Researcher: A proline in a loop, beside the strands of the site, lies against our helical minibinder. The target is UPF0146 protein Mlab_0437, from Methanomicrobiales.

Target sequence: MCKAINVPYSMRNGIETAVGRYIAANYRSAVEVGFGGKTTAAEIVQNAGIPVLCTDVHAYAEGPVPSVVDDCVEPTISLYQAAGVIYAIRPGTEIVPALIELATRINADLIVYHLGFELYENGGERIVTDGVMLHRYVKAHQE

Starting binder: QKYSKKELEKGLKETMKPVEEFLKAAKKAGDKGDDKEKKKAAKLLSKVKSKAAAFFNAAMAQKSPKLSKEVKKFEALVKFAKLFLAQQ

Predicted structure:
Amino acid sequence: MCKAINVPYSMRNGIETAVGRYIAANYRSAVEVGFGGKTTAAEIVQNAGIPVLCTDVHAYAEGPVPSVVDDCVEPTISLYQAAGVIYAIRPGTEIVPALIELATRINADLIVYHLGFELYENGGERIVTDGVMLHRYVKAHQE
Amino acid sequence: QKYSKKELEKGLKETMKPVEEFLKAAKKAGDKGDDKEKKKAAKLLSKVKSKAAAFFNAAMAQKSPKLSKEVKKFEALVKFAKLFLAQQ
Repeated sequence: MCKAINVPYSMRNGIETAVGRYIAANYRSAVEVGFGGKTTAAEIVQNAGIPVLCTDVHAYAEGPVPSVVDDCVEPTISLYQAAGVIYAIRPGTEIVPALIELATRINADLIVYHLGFELYENGGERIVTDGVMLHRYVKAHQE
Repeated sequence: QKYSKKELEKGLKETMKPVEEFLKAAKKAGDKGDDKEKKKAAKLLSKVKSKAAAFFNAAMAQKSPKLSKEVKKFEALVKFAKLFLAQQ
């Protein structure tokens, strides 16, 4: 389609774009968990000059952002250790406790965009950015 | 064969340690690292890259799924570390 200008930006690829912009604006390094072979958000982060690595339990073809197979339930910690933030877009709710444990262990923020009306516990700290609701379940503390 | 699987696993782990230490320091330093620290990091990653090639080739020759996974994690970690050096 040569004209998509009448569609609000948030309705086209807005979720991934809003997440990527938020991460790029607020953090100096990031890991995306469960990227599903889709690097829209991580590309925005990387194009802003911010180191980002993508992980997933499935292997995907090489893309413009570094990626590797890893299971956040049994993580190889060194992959995440340098992240200021771990973020996940539409993760299965069953892995959110593992994400919390991982982010807490490495002292990183955890930012989640939930599928539909899904929520983990009280939803953590809510962040509205570009018309998108994000949830911070872990806030890194200064050491 | 010159290396057992156990020796390759140990060698890859030992080669990865300096990269992990660099990444921890880079996270703490953020944009506050000076040119001296950046030069140290670049030399470290160059040394690790040379050593990784030897263990990568040996590990892949074993055709072990476990060793292949470790090599891929090593490669990803080095790629991630290089992004920190480019970050300024």

Modeller: That is the target's Pro51, which meets the binder's third helix. Every structure and outcome here is computed, with designs judged at their predicted interface, and nothing is measured.

Researcher: Take the binder mutations leucine 8 to alanine and glutamate 20 to glutamine. Leu8 has no steady target contact, while Glu20 hydrogen-bonds to target Ser78.

Modeller: Predicted affinity is higher, so this becomes the working design. Gln20 rests against Ser78 without the hydrogen bond, and binder Lys73 gains contact with target Leu79. Shedding a charge may suit this spot, but neither mutation is isolated.

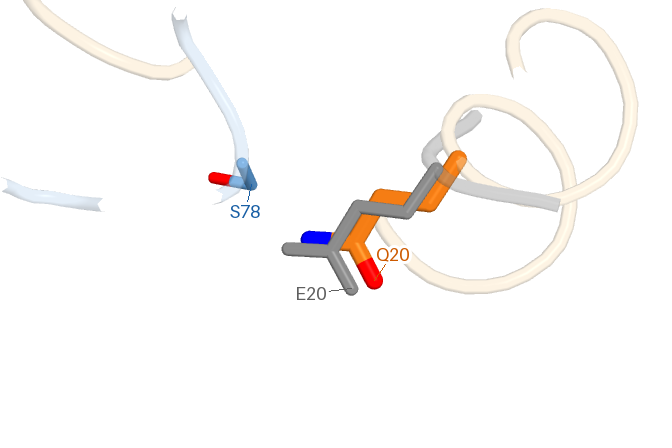
Glutamate 20 to glutamine beside Ser78, with the old side chain gray, the new one orange and target residues blue. The close-ups each come from a single predicted structure, whose polar contacts are dashed; some don't hold up in repeat predictions, and the text doesn't count them.

Researcher: What about methionine 16 to leucine, glutamine 62 to histidine and glutamine 87 to asparagine? Only Gln87 contacts the target, at Pro51 and through a hydrogen bond to Arg28's backbone.

Modeller: The variant is predicted to bind better, and all three carry forward. Asn87 hydrogen-bonds to the backbone of target Gly49 instead, while binder Lys73 loses a contact with target Val68. The shorter amide may fit this loop better, though the other mutations could contribute.

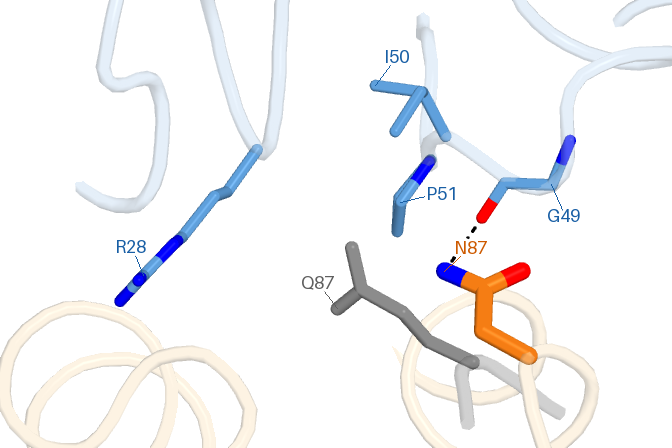
Glutamine 87 to asparagine, with target Arg28, Gly49, Ile50 and Pro51.

Researcher: And leucine 23 to asparagine, aspartate 31 to serine and phenylalanine 84 to glycine? Leu23 touches target Ala82, Asp31 grazes target Arg28, and Phe84 lies against target Ser29, Pro51 and Ala82.

Modeller: That is predicted to be severely damaging, with no reliable placement of the binder. Losing both hydrophobic side chains around Ala82 is a plausible cause, and glycine also tends to weaken helices.

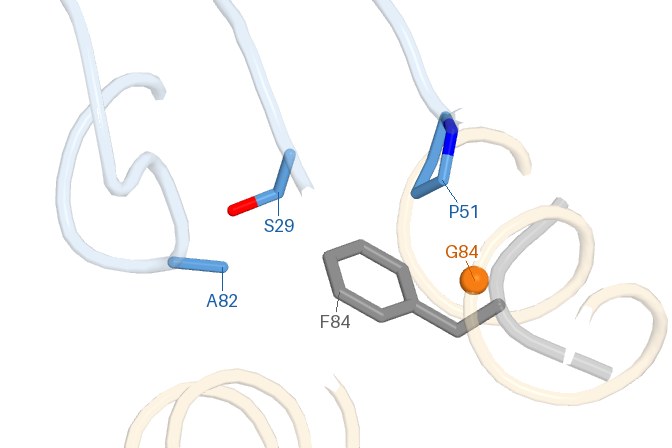
Phenylalanine 84 to glycine, with target Ser29, Pro51 and Ala82.

Researcher: Consider leucine 12 to alanine with glycine 30 to proline. Leu12 makes no lasting target contact, and Gly30, in a loop, just brushes target Arg28.

Modeller: Predicted affinity is far lower. Pro30 settles against Arg28 and Ala12 stays off the target, so the contacts don't explain the drop.

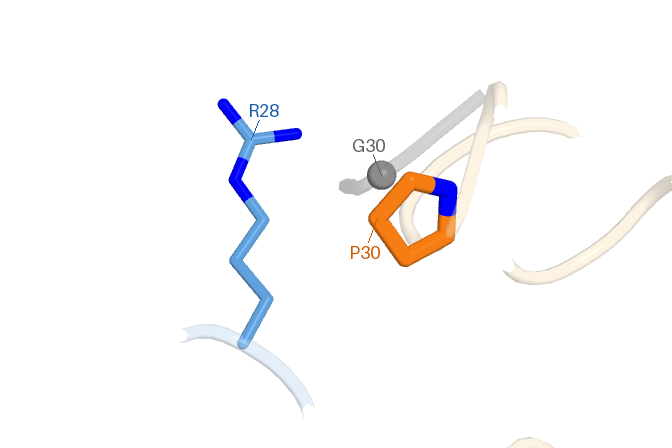
Glycine 30 to proline beside target Arg28.

Researcher: How do threonine 15 to glycine and phenylalanine 56 to leucine fare? Neither original residue steadily touches the target.

Modeller: They are expected to hurt. Their replacements make no steady contact either, so the cause may be a less stable helical bundle.

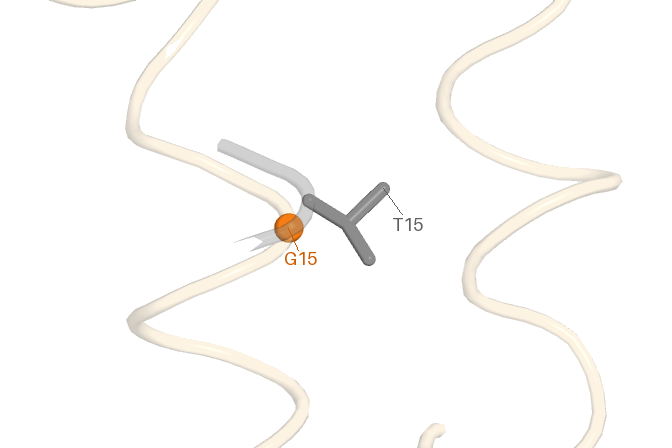
Threonine 15 to glycine, with no target residue near enough to draw.

Researcher: Suppose glycine 30 to proline, by target Arg28, comes with lysine 43 to alanine, outside the interface.

Modeller: The pair is predicted to be tolerated, with little change, and the working design stays. Pro30 again meets Arg28. This suggests that leucine 12 to alanine caused the earlier drop, perhaps by loosening the binder's core.

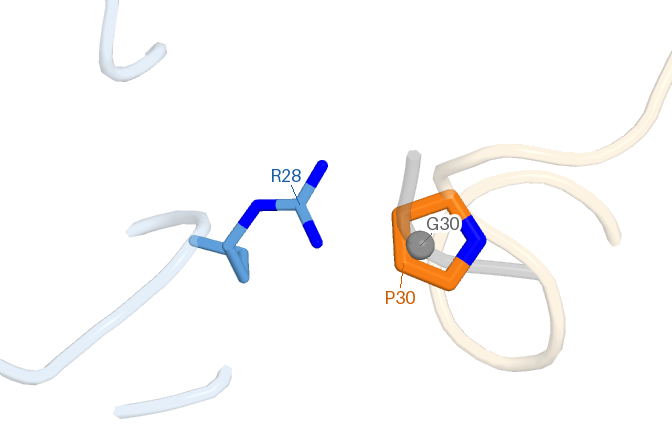
Glycine 30 to proline, with target Arg28.

Researcher: Now leucine 23 to phenylalanine, lysine 27 to glutamate and aspartate 31 to asparagine. Leu23 meets target Ala82 and Asp31 skims target Arg28. Lys27 hydrogen-bonds to the backbone of target Gln81, Ala83 and Ile106.

Modeller: This is predicted to bind much worse, and its position on the target is uncertain. Backbone carbonyls welcome lysine's positive amine, whereas glutamate cannot donate those bonds. Phe23 might also crowd Ala82.

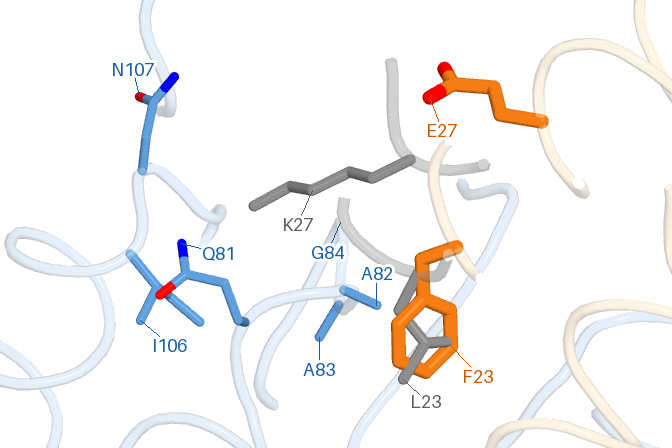
Lysine 27 to glutamate and leucine 23 to phenylalanine, overlaid on the working design's pose near target Gln81, Ala82, Ala83 and Ile106.

Researcher: What of lysine 27 to methionine, alanine 29 to glutamate and leucine 77 to isoleucine? Lys27 makes those backbone bonds, Ala29 has no steady contact, and Leu77 touches target Ser78 and Leu79.

Modeller: They are expected to hurt badly, and no dependable complex emerges. Methionine is long like lysine but lacks the amine, which may again be the problem. Isoleucine's branching could also disturb the helix.

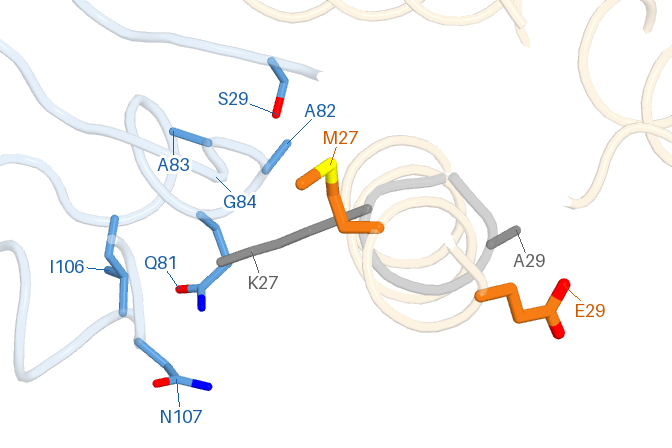
Lysine 27 to methionine and alanine 29 to glutamate, with target Ser29, Gln81, Ala83 and Ile106.

Researcher: Pair glycine 30 to proline, near target Arg28, with leucine 83 to alanine. Leu83 spans target Pro51 and Pro66.

Modeller: Predicted affinity is much lower. Pro30 touches Arg28, and Ala83 keeps Pro51 but misses Pro66. Binder Lys73 loses its salt bridge to target Asp70, while binder Ala76 and Phe80 lose target Val68 and Val31, respectively. Since Pro30 can be tolerated, Ala83 is the likely cause: leucine's bulk seems to seat the whole helix.

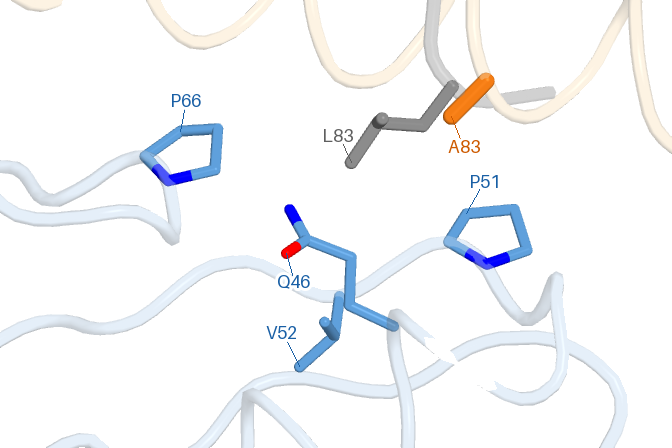
Leucine 83 to alanine, with target Gln46, Pro51, Val52 and Pro66.

Researcher: Take leucine 77 to tryptophan, phenylalanine 80 to leucine and phenylalanine 84 to valine. Leu77 touches target Ser78 and Leu79. Phe80 covers target Val31, Pro51, Val52 and Leu53, and Phe84 shares Pro51.

Modeller: The variant is predicted to bind far worse, without a trustworthy arrangement. All three remain hydrophobic, so shape probably matters, with two side chains shrinking and another swelling.

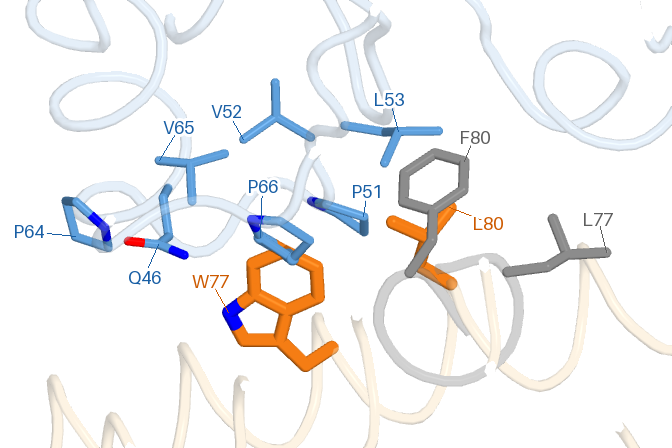
Phenylalanine 80 to leucine and leucine 77 to tryptophan, with target Pro51, Val52, Leu53 and Pro66.

Researcher: And alanine 76 to leucine with phenylalanine 80 to histidine? Ala76 sits against target Val68, and Phe80 on that hydrophobic patch.

Modeller: The pair is predicted to be very damaging, leaving the docking unresolved. Histidine brings a smaller, polar ring to a nonpolar surface, and leucine may not fit against Val68. Either could be responsible.

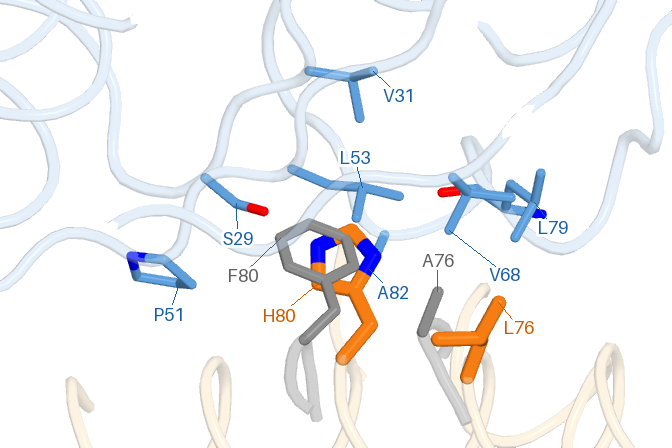
Phenylalanine 80 to histidine and alanine 76 to leucine, with target Val31, Pro51, Leu53 and Val68.

Researcher: What about leucine 23 to tyrosine, alanine 76 to leucine and phenylalanine 80 to glutamine? The originals meet the target at Ala82, Val68 and the Leu53 patch, respectively.

Modeller: Predicted affinity falls sharply, and the binder finds no convincing position. Burying a polar amide on that patch is probably costly, though both larger side chains could also clash.

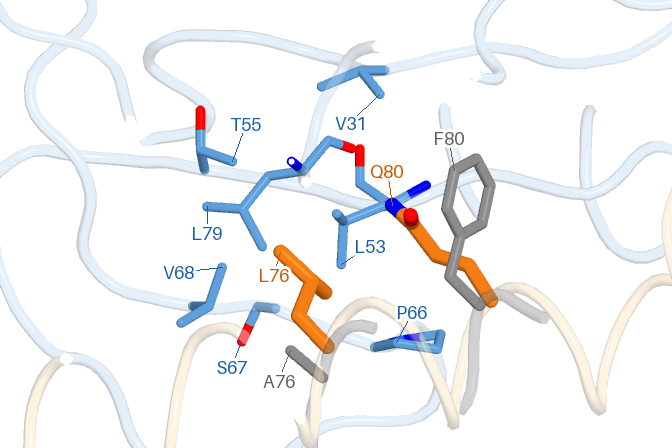
Phenylalanine 80 to glutamine and alanine 76 to leucine, overlaid on the working design's pose near target Val31, Leu53 and Val68.

Researcher: Consider leucine 23 to asparagine, alanine 29 to lysine and leucine 83 to serine. Leu23 touches target Ala82, Leu83 the target's Pro51 and Pro66, and Ala29 nothing steadily.

Modeller: This is expected to hurt greatly, with no clear binding mode. Small polar side chains probably cover alanine and proline poorly, consistent with the earlier shortening of Leu83.

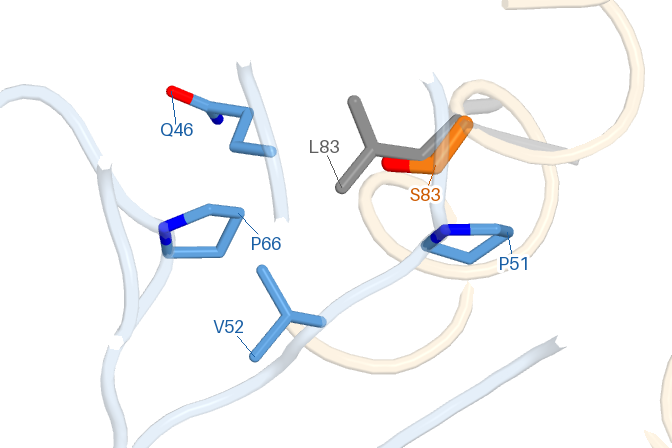
Leucine 83 to serine, with target Gln46, Pro51, Val52 and Pro66.

Researcher: How about alanine 29 to methionine, aspartate 31 to serine and phenylalanine 80 to arginine? Ala29 is off the interface, Asp31 grazes target Arg28, and Phe80 occupies the hydrophobic patch.

Modeller: It is predicted to bind much worse, and its placement is doubtful. The likeliest reason is arginine's charge, which has no partner among those nonpolar side chains.

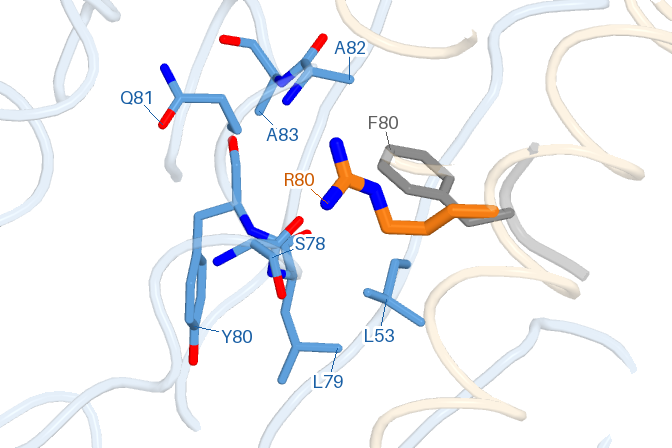
Phenylalanine 80 to arginine, overlaid on the working design's pose near target Leu53, Leu79 and Ala82.

Researcher: Take phenylalanine 22 to leucine, alanine 53 to proline and asparagine 87 to glutamine. Only Asn87 contacts the target, at Gly49.

Modeller: Predicted affinity is lower. Gln87 returns to target Pro51 and the Arg28 backbone. That fits a preference for asparagine, but proline within the binder's second helix could equally explain it.

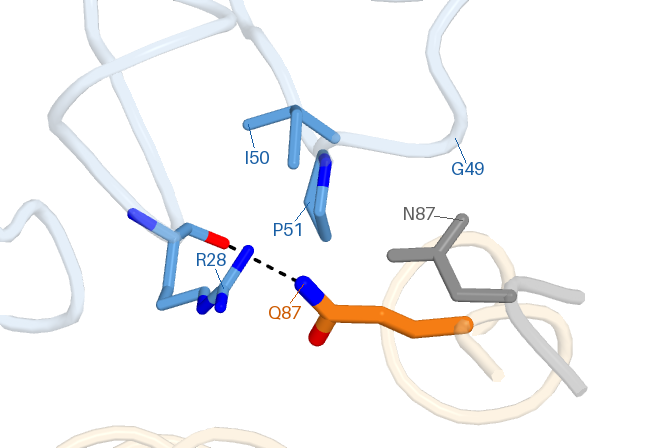
Asparagine 87 to glutamine, with target Arg28, Gly49, Ile50 and Pro51.

Researcher: And lysine 73 to phenylalanine with lysine 79 to valine? Lys73 forms a salt bridge with target Asp70 and hydrogen-bonds to target Thr76. Lys79 pairs with target Glu62 and touches target Pro66.

Modeller: They are predicted to be highly damaging, and the complex is poorly defined. Neither replacement can form a salt bridge, which probably leaves those acidic residues unpartnered.

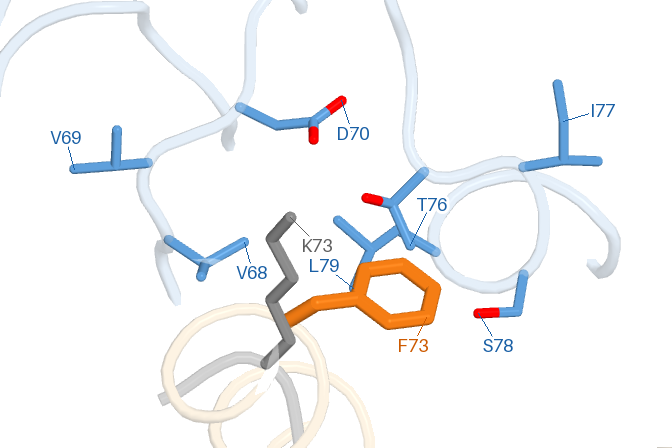
Lysine 73 to phenylalanine, overlaid on the working design's pose near target Asp70, Thr76 and Leu79.

Researcher: What of lysine 27 to arginine, glycine 30 to aspartate and phenylalanine 80 to tryptophan? Lys27 bonds to the target's backbone, Gly30 brushes target Arg28, and Phe80 covers the patch.

Modeller: The variant is expected to hurt severely, with no credible pose. Charge and aromaticity survive at 27 and 80, so the larger groups may simply not fit, though Asp30 could also strain the binder's loop.

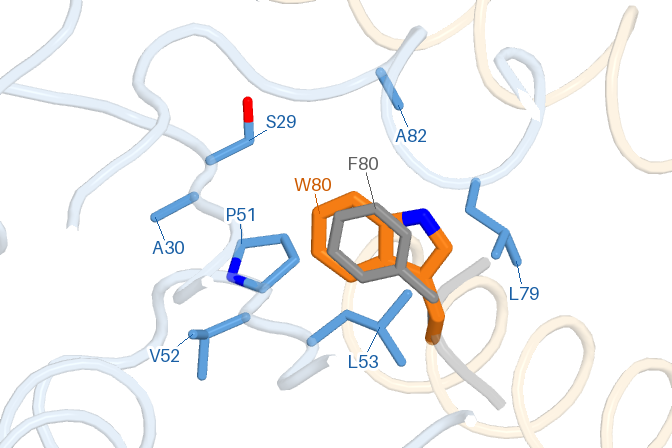
Phenylalanine 80 to tryptophan, with target Pro51, Val52, Leu53 and Leu79.

Researcher: Which design comes out best?

Modeller: The second variant, carrying Ala8, Leu16, Gln20, His62 and Asn87. It is predicted to bind better than the start, with a confidently modelled interface.

Final binder: QKYSKKEAEKGLKETLKPVQEFLKAAKKAGDKGDDKEKKKAAKLLSKVKSKAAAFFNAAMAHKSPKLSKEVKKFEALVKFAKLFLANQ

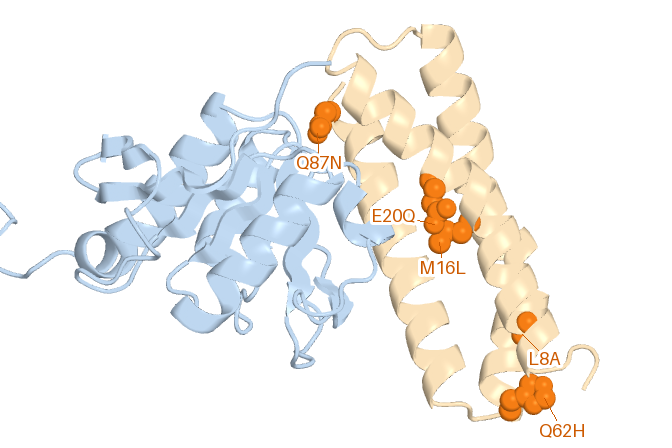
The final complex, with the target pale blue, the binder pale orange and side chains that differ from the start as orange spheres.

Researcher: So what does this target want from a binder?

Modeller: The predictions favor a closely fitted hydrophobic face: binder Phe80, Leu83 and Phe84 around target Pro51, a small Ala76 against target Val68, Leu77 by target Leu79, and Leu23 on target Ala82. Around it, they favor binder lysines at 27 for the target's backbone carbonyls, and at 73 and 79 for target Asp70 and Glu62, plus a short amide at 87 for target Gly49.

Most mutations come in groups, so these preferences are inferred. The predictions argue against polar or resized side chains on the hydrophobic face, replacing those lysines, trimming binder Leu12, and putting glycine or proline within the helices.